Biochemist: The site on this YolD-like family protein from Bacillus sp. EB01 is a helix that mixes glutamates with exposed leucine and phenylalanine. How does an antibody Fv cover the greasy side chains without stranding the charges beside them?

The target sequence is MGIRDRGSLECRGFEEIEENILFAMEFAIPARIKIWDNRFFKECRGMIHRLDEINKVLYLETEEGRMIKITFSDIIEAFSEDT

The starting Fv is VH: QVQLVQSGAEVKKPGSSVKVSCKASGGTSSSFIFSWVRQAPGQGLEWMGWIVSRNGKTNYAQKFQGRVIITADESSNTAYMELNSLKSEDTAVYYCAKLVRRRSEDSGGSETTMLGIWGQGTMVTVSS VL: DIVLTQTPLSLPVSLGDQASISCRSSQSFPFFSRRLYLHWYLQKPGQSPKLLIYKVSNRESGVPDRFSGSGSGTDFTLKISRVEAEDLGVYFCSQSAVGYPVTFGAGTKLELK

Structural biologist: Every structure and effect here is a prediction, with no binding measurement behind it. Numbering is sequential along each chain. At the start, VH I33, W50, V52 and L99 gather around the target's F27, while CDR-H3 and CDR-L1 reach its glutamates.

Biochemist: The first round combines VH I33R and S110G with VL F32L and G99E. What do the original residues touch?

Structural biologist: On the target, I33 meets F27, S110 touches E16 and hydrogen-bonds to E19, F32 meets E18, and G99 grazes E26. The predicted effect is strongly negative, with no reliable pose. Arginine beside a phenyl ring and glutamate near E26 are both suspects, but neither is isolated.

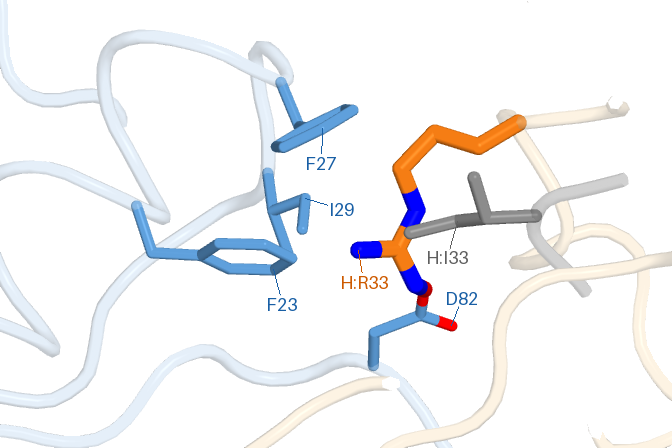
VH I33R near target F23, F27, I29 and D82, with the old side chain gray, the new one orange and target residues blue. These views use one predicted model apiece and draw its polar contacts as dashes; a bond that most other predictions lack is treated as absent in the text.

Biochemist: What about VH S104V and G109M, in CDR-H3?

Structural biologist: S104 has no lasting contact, and G109 skims the target's E16, N20 and F79. The pair underperforms in silico and yields no trustworthy pose. Those faint contacts don't explain it, though the loop may need glycine's flexibility.

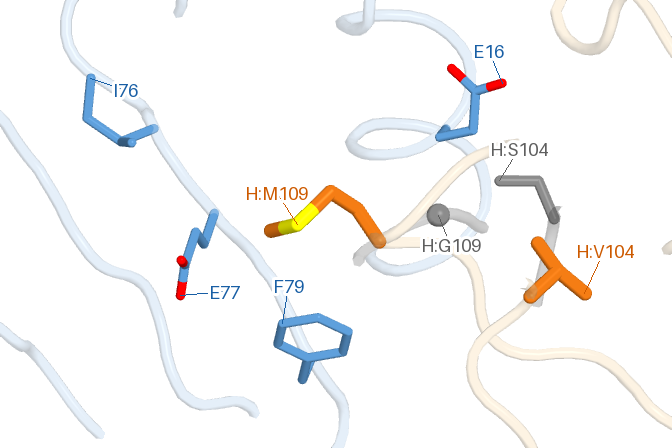
VH G109M and S104V with target E16, I76, E77 and F79.

Biochemist: And VH N55L with VL F31A?

Structural biologist: N55 hydrogen-bonds to the target backbone at F27 and A28, and F31 rests against its L22. Here the predicted effect is heavily negative, and the placement is uncertain. Leucine's side chain cannot make those bonds and alanine covers little surface, so either loss could matter.

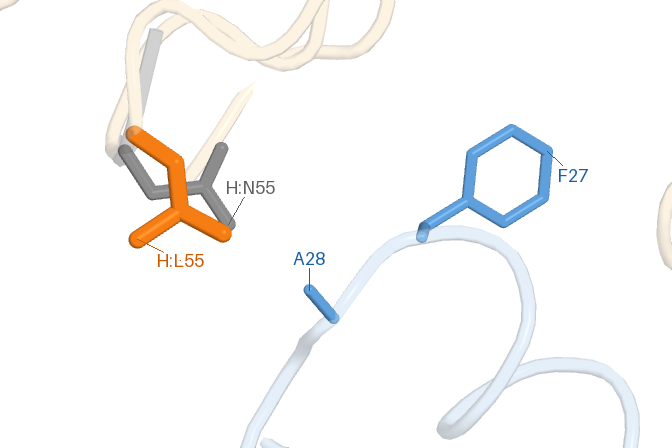
VH N55L laid onto the earlier pose, with target F27 and A28.

Biochemist: Next come VH L99I and VL E60D, Y100F and P101I.

Structural biologist: Only L99 has a steady contact, with the target's F27. This set outperforms the start in silico and becomes the running best. In a shifted pose, I99 keeps F27 and VL F100 joins it, while D60 and I101 stay clear of the target. VH I33 gains F23, and VH R101 trades its bonds to S80 and E81 for one to N20. Fuller nonpolar cover of the target's rings may be the reason, though no single swap can take the credit.

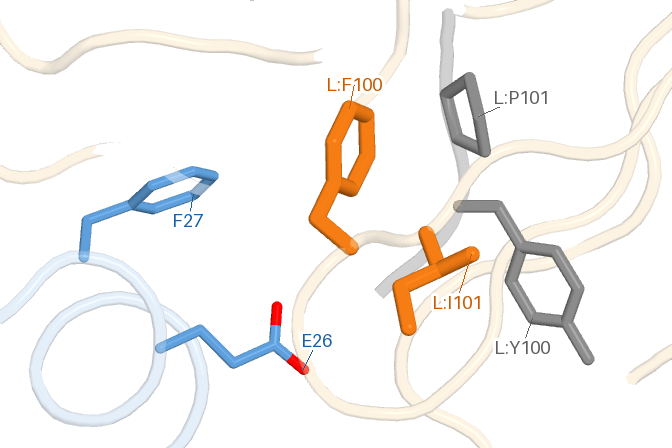
VL Y100F and P101I with target E26 and F27.

Biochemist: How does VH T112P fare on that background?

Structural biologist: T112 only brushes the target's E19. The variant underperforms badly in silico, with no dependable pose. So slight a contact hardly accounts for that. Proline restricts the backbone and removes its amide hydrogen, which may distort CDR-H3.

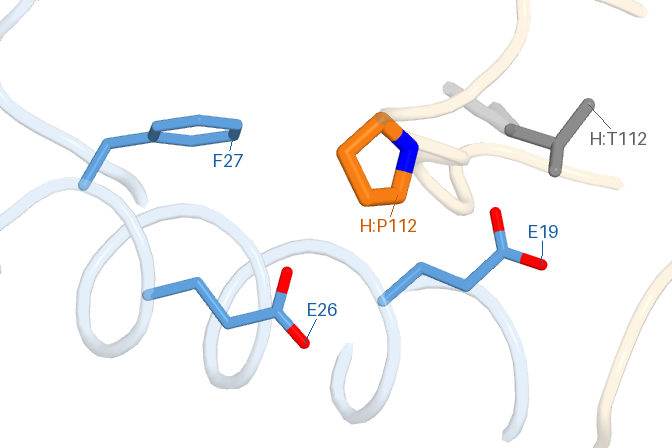
VH T112P laid onto the earlier pose, with target E19, E26 and F27.

Biochemist: Take VH R101K and G109L.

Structural biologist: R101 bonds to the target's N20 and lies against F23, and G109 just reaches E16. The predicted effect is negative. The pose moves: K101 keeps N20 but leaves F23 for T83, L109 touches E16, and VL F32 loses F14 and F72. Arginine's flat head may suit F23 better, or glycine may matter, since both rounds replacing it fall short.

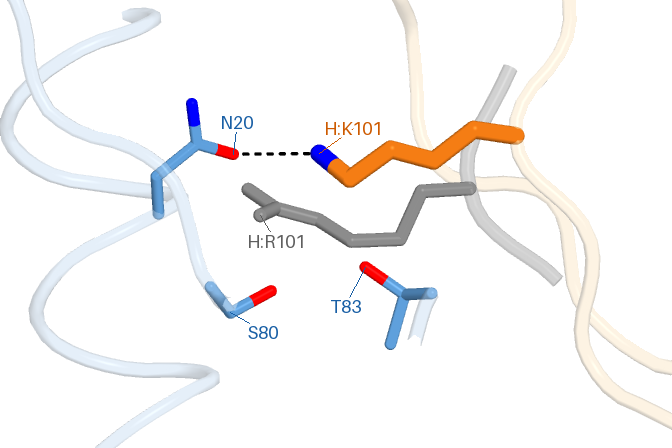
VH R101K, with the old binder laid onto the new pose, beside target N20, S80 and T83.

Biochemist: Suppose VH K57R comes with VL R34E, R35L and G99Y?

Structural biologist: K57 bonds to the target's E26 backbone and touches A28. R35 meets L22, while R34 and G99 graze E18 and E26 respectively. In silico this underperforms by a wide margin, and no pose is convincing. Stripping positive charge from CDR-L1 beside an acidic helix is a plausible cause, entangled with the other swaps.

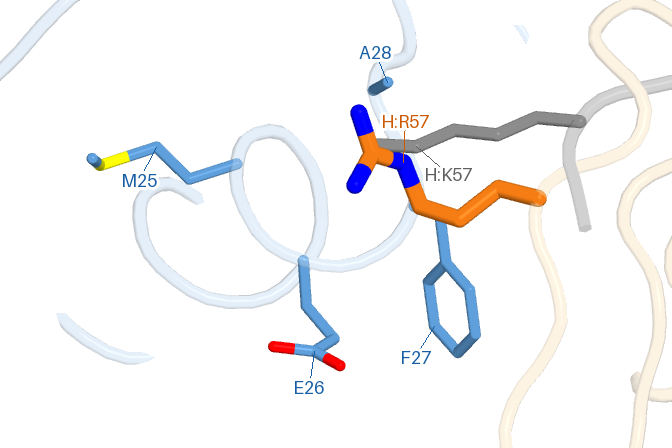
VH K57R with target M25, E26, F27 and A28.

Biochemist: What does VL Y37R do alone?

Structural biologist: Y37, in CDR-L1, makes only glancing contact with the target's E15 and E19. The predicted effect is positive, and R37 enters the running best. It forms salt bridges with E19 and E26 and lies against L22. As the pose shifts, VL F100 gains a backbone hydrogen bond to E26 and VH K57 loses its own. Arginine probably suits this spot because its long stem can cover leucine while its tip pairs with glutamates.

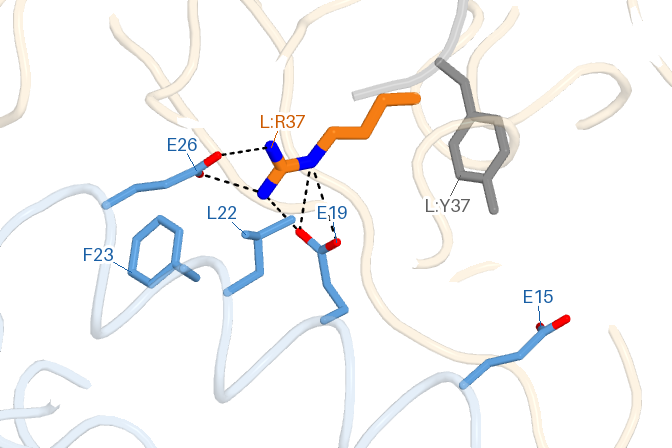
VL Y37R with target E15, E19, L22, F23 and E26.

Biochemist: Then VH V52L with VL R37D?

Structural biologist: V52 touches the target's F27, and R37 holds those salt bridges. A large negative effect is predicted, without a credible pose. Aspartate would face like charges, which fits the gain from arginine, but leucine might also crowd F27.

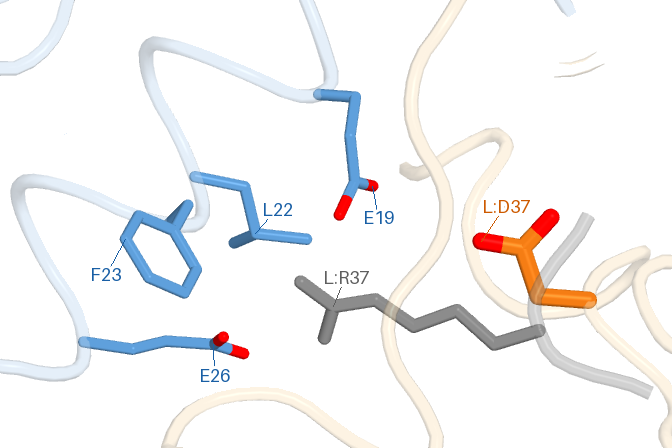
VL R37D laid onto the earlier pose, with target E19, L22, F23 and E26.

Biochemist: Consider VH W50D and VL F31R.

Structural biologist: W50 sits against the target's F27, and F31 by now touches its E53. Together they severely underperform the running best in silico. The pose changes, and R31 makes a salt bridge with E18, but D50 scarcely reaches F27 and VH I99 loses it. A new ion pair apparently cannot make up for uncovering that ring.

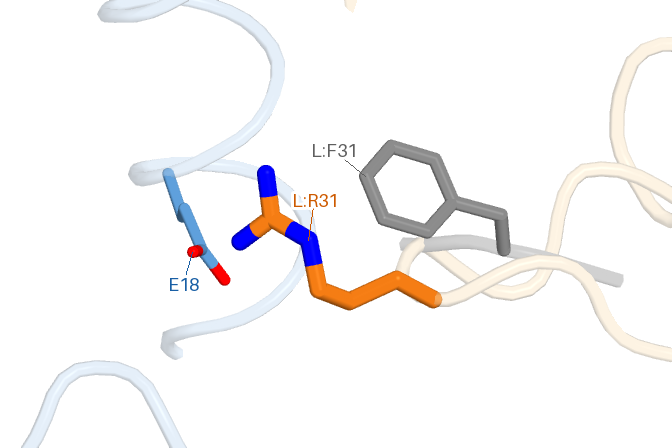
VL F31R, with the old binder laid onto the new pose, beside target E18.

Biochemist: What happens with VH S30H, N55V, K57F and S110R?

Structural biologist: S30 has no regular partner. N55 bonds to the target backbone at F27 and A28, K57 touches those same residues, and S110 meets E15 and E16. The predicted effect is sharply negative. H30 stays out of contact, F57 keeps both neighbours and R110 forms a salt bridge with E16, but V55 lets go. I suspect the lost backbone bonds, since leucine at VH 55 also belongs to a poor variant, though neither case isolates it.

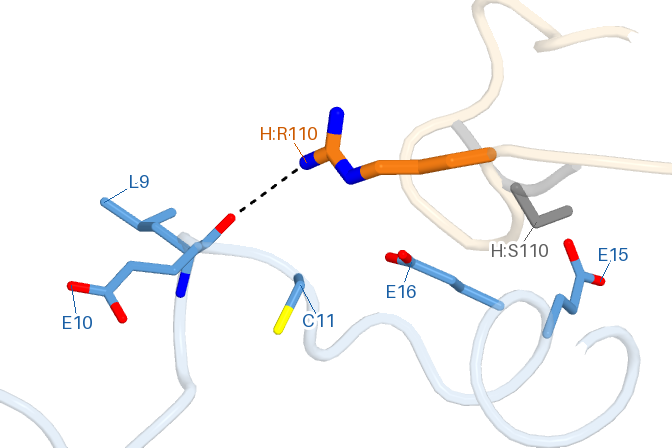
VH S110R with target L9, E10, C11, E15 and E16.

Biochemist: And VH E111L with VL G99R?

Structural biologist: E111 now only skims the target's E19 and N20, while G99 bonds to E26 through its backbone. The pair outperforms the running best in silico and replaces it. L111 lies against E16 and E19, and R99 takes over the salt bridge to E26 from VL R37. VH K57 regains the E26 backbone, and VH R101 pairs with D82. Removing an acid and adding a base both plausibly suit this helix, and their shares can't be separated.

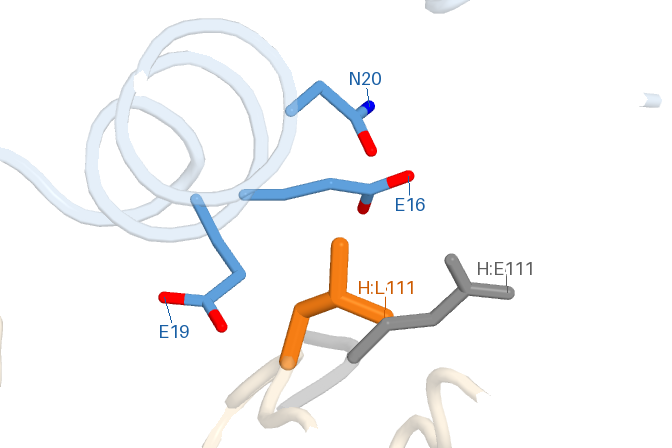
VH E111L with target E16, E19 and N20.

Biochemist: What about VH K57F by itself?

Structural biologist: K57 has that hydrogen bond to the target's E26 backbone. The swap underperforms in silico. F57 touches A28 instead, and VL F31 picks up the target's L51. These nonpolar contacts seem a poor exchange for a charged hydrogen-bond donor.

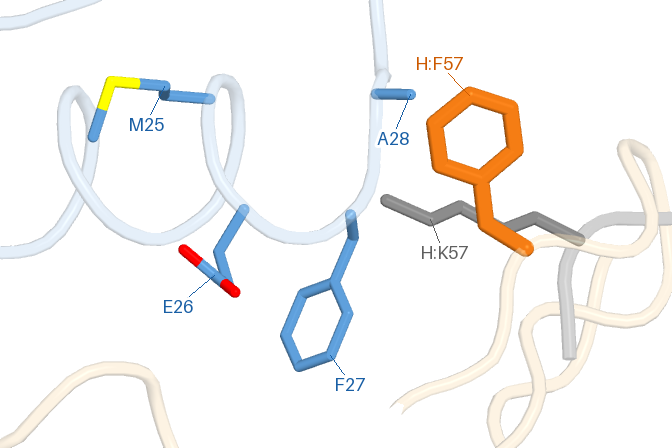
VH K57F with target M25, E26, F27 and A28.

Biochemist: And VH T113A?

Structural biologist: T113 bonds to the target's E19 through both side chain and backbone, and touches F23. The predicted effect is neutral, so the running best stands. A113 keeps F23 but drops the bonds, and VH L111 loses E16. Those bonds may gain little over bonds to water.

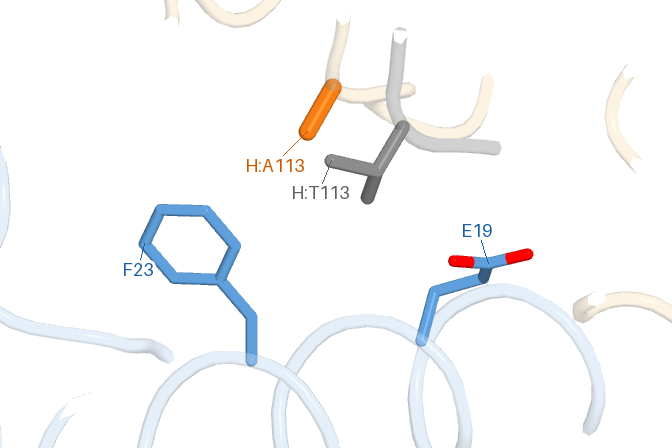
VH T113A with target E19 and F23.

Biochemist: How do VH S31R and I33L compare?

Structural biologist: S31 brushes the target's D82, and I33 contacts F23 and F27. In silico the result is about level, and neither swap is kept. R31 touches D82 without a salt bridge, and L33 covers the same rings, so the interface probably changes little.

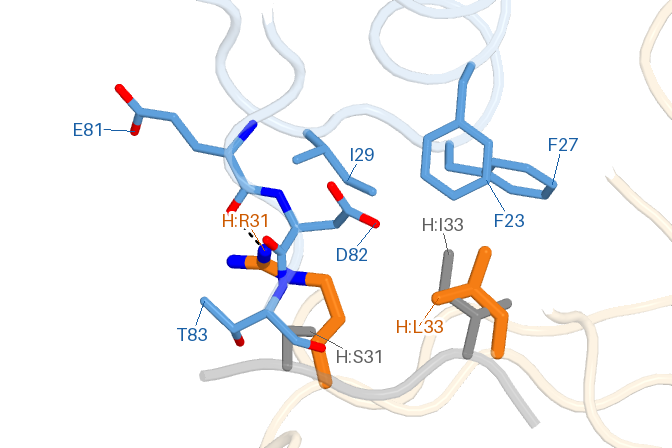
VH I33L and S31R with target F23, F27, I29, E81, D82 and T83.

Biochemist: Which design comes out best overall?

Structural biologist: The one carrying VH L99I and E111L with VL Y37R, E60D, G99R, Y100F and P101I. It far outperforms the start in silico, although confidence in its modelled interface is only moderate.

Its sequence is VH: QVQLVQSGAEVKKPGSSVKVSCKASGGTSSSFIFSWVRQAPGQGLEWMGWIVSRNGKTNYAQKFQGRVIITADESSNTAYMELNSLKSEDTAVYYCAKIVRRRSEDSGGSLTTMLGIWGQGTMVTVSS VL: DIVLTQTPLSLPVSLGDQASISCRSSQSFPFFSRRLRLHWYLQKPGQSPKLLIYKVSNRDSGVPDRFSGSGSGTDFTLKISRVEAEDLGVYFCSQSAVRFIVTFGAGTKLELK

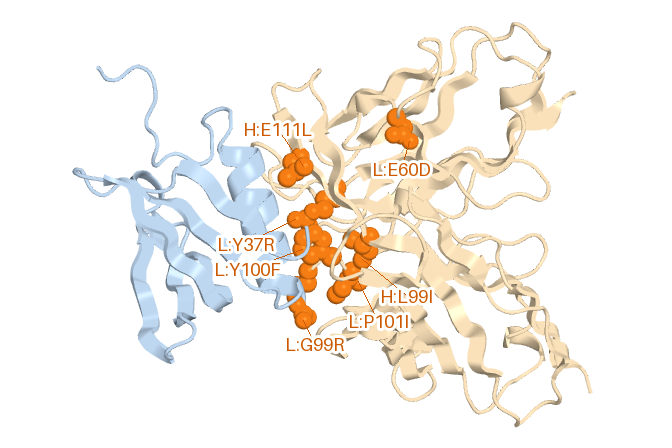
The final complex, with the target pale blue, the binder pale orange and side chains that differ from the start as orange spheres.

Biochemist: So what does this target want from a binder?

Structural biologist: The predictions favor nonpolar cover for its F23 and F27, supplied by VH I33, W50, V52 and I99 and VL F100. Around that they favor bases: VL R37 at E19, VL R99 at E26, VL K55 at E15, VH R103 at E16 and VH R101 at D82. VH N55 and K57 provide hydrogen bonds to the target backbone, while VH 113 tolerates alanine. Of the swaps kept, only VL Y37R shows its benefit alone.

The predictions disfavor proline at VH 112 and phenylalanine at VH 57. Less certainly, because those swaps come in groups, they argue against acids facing the glutamates, charges in the cover around F27, bulk at VH 109 and nonpolar replacements for VH N55. An added salt bridge does not appear to rescue a design that gives up ring packing or backbone bonds.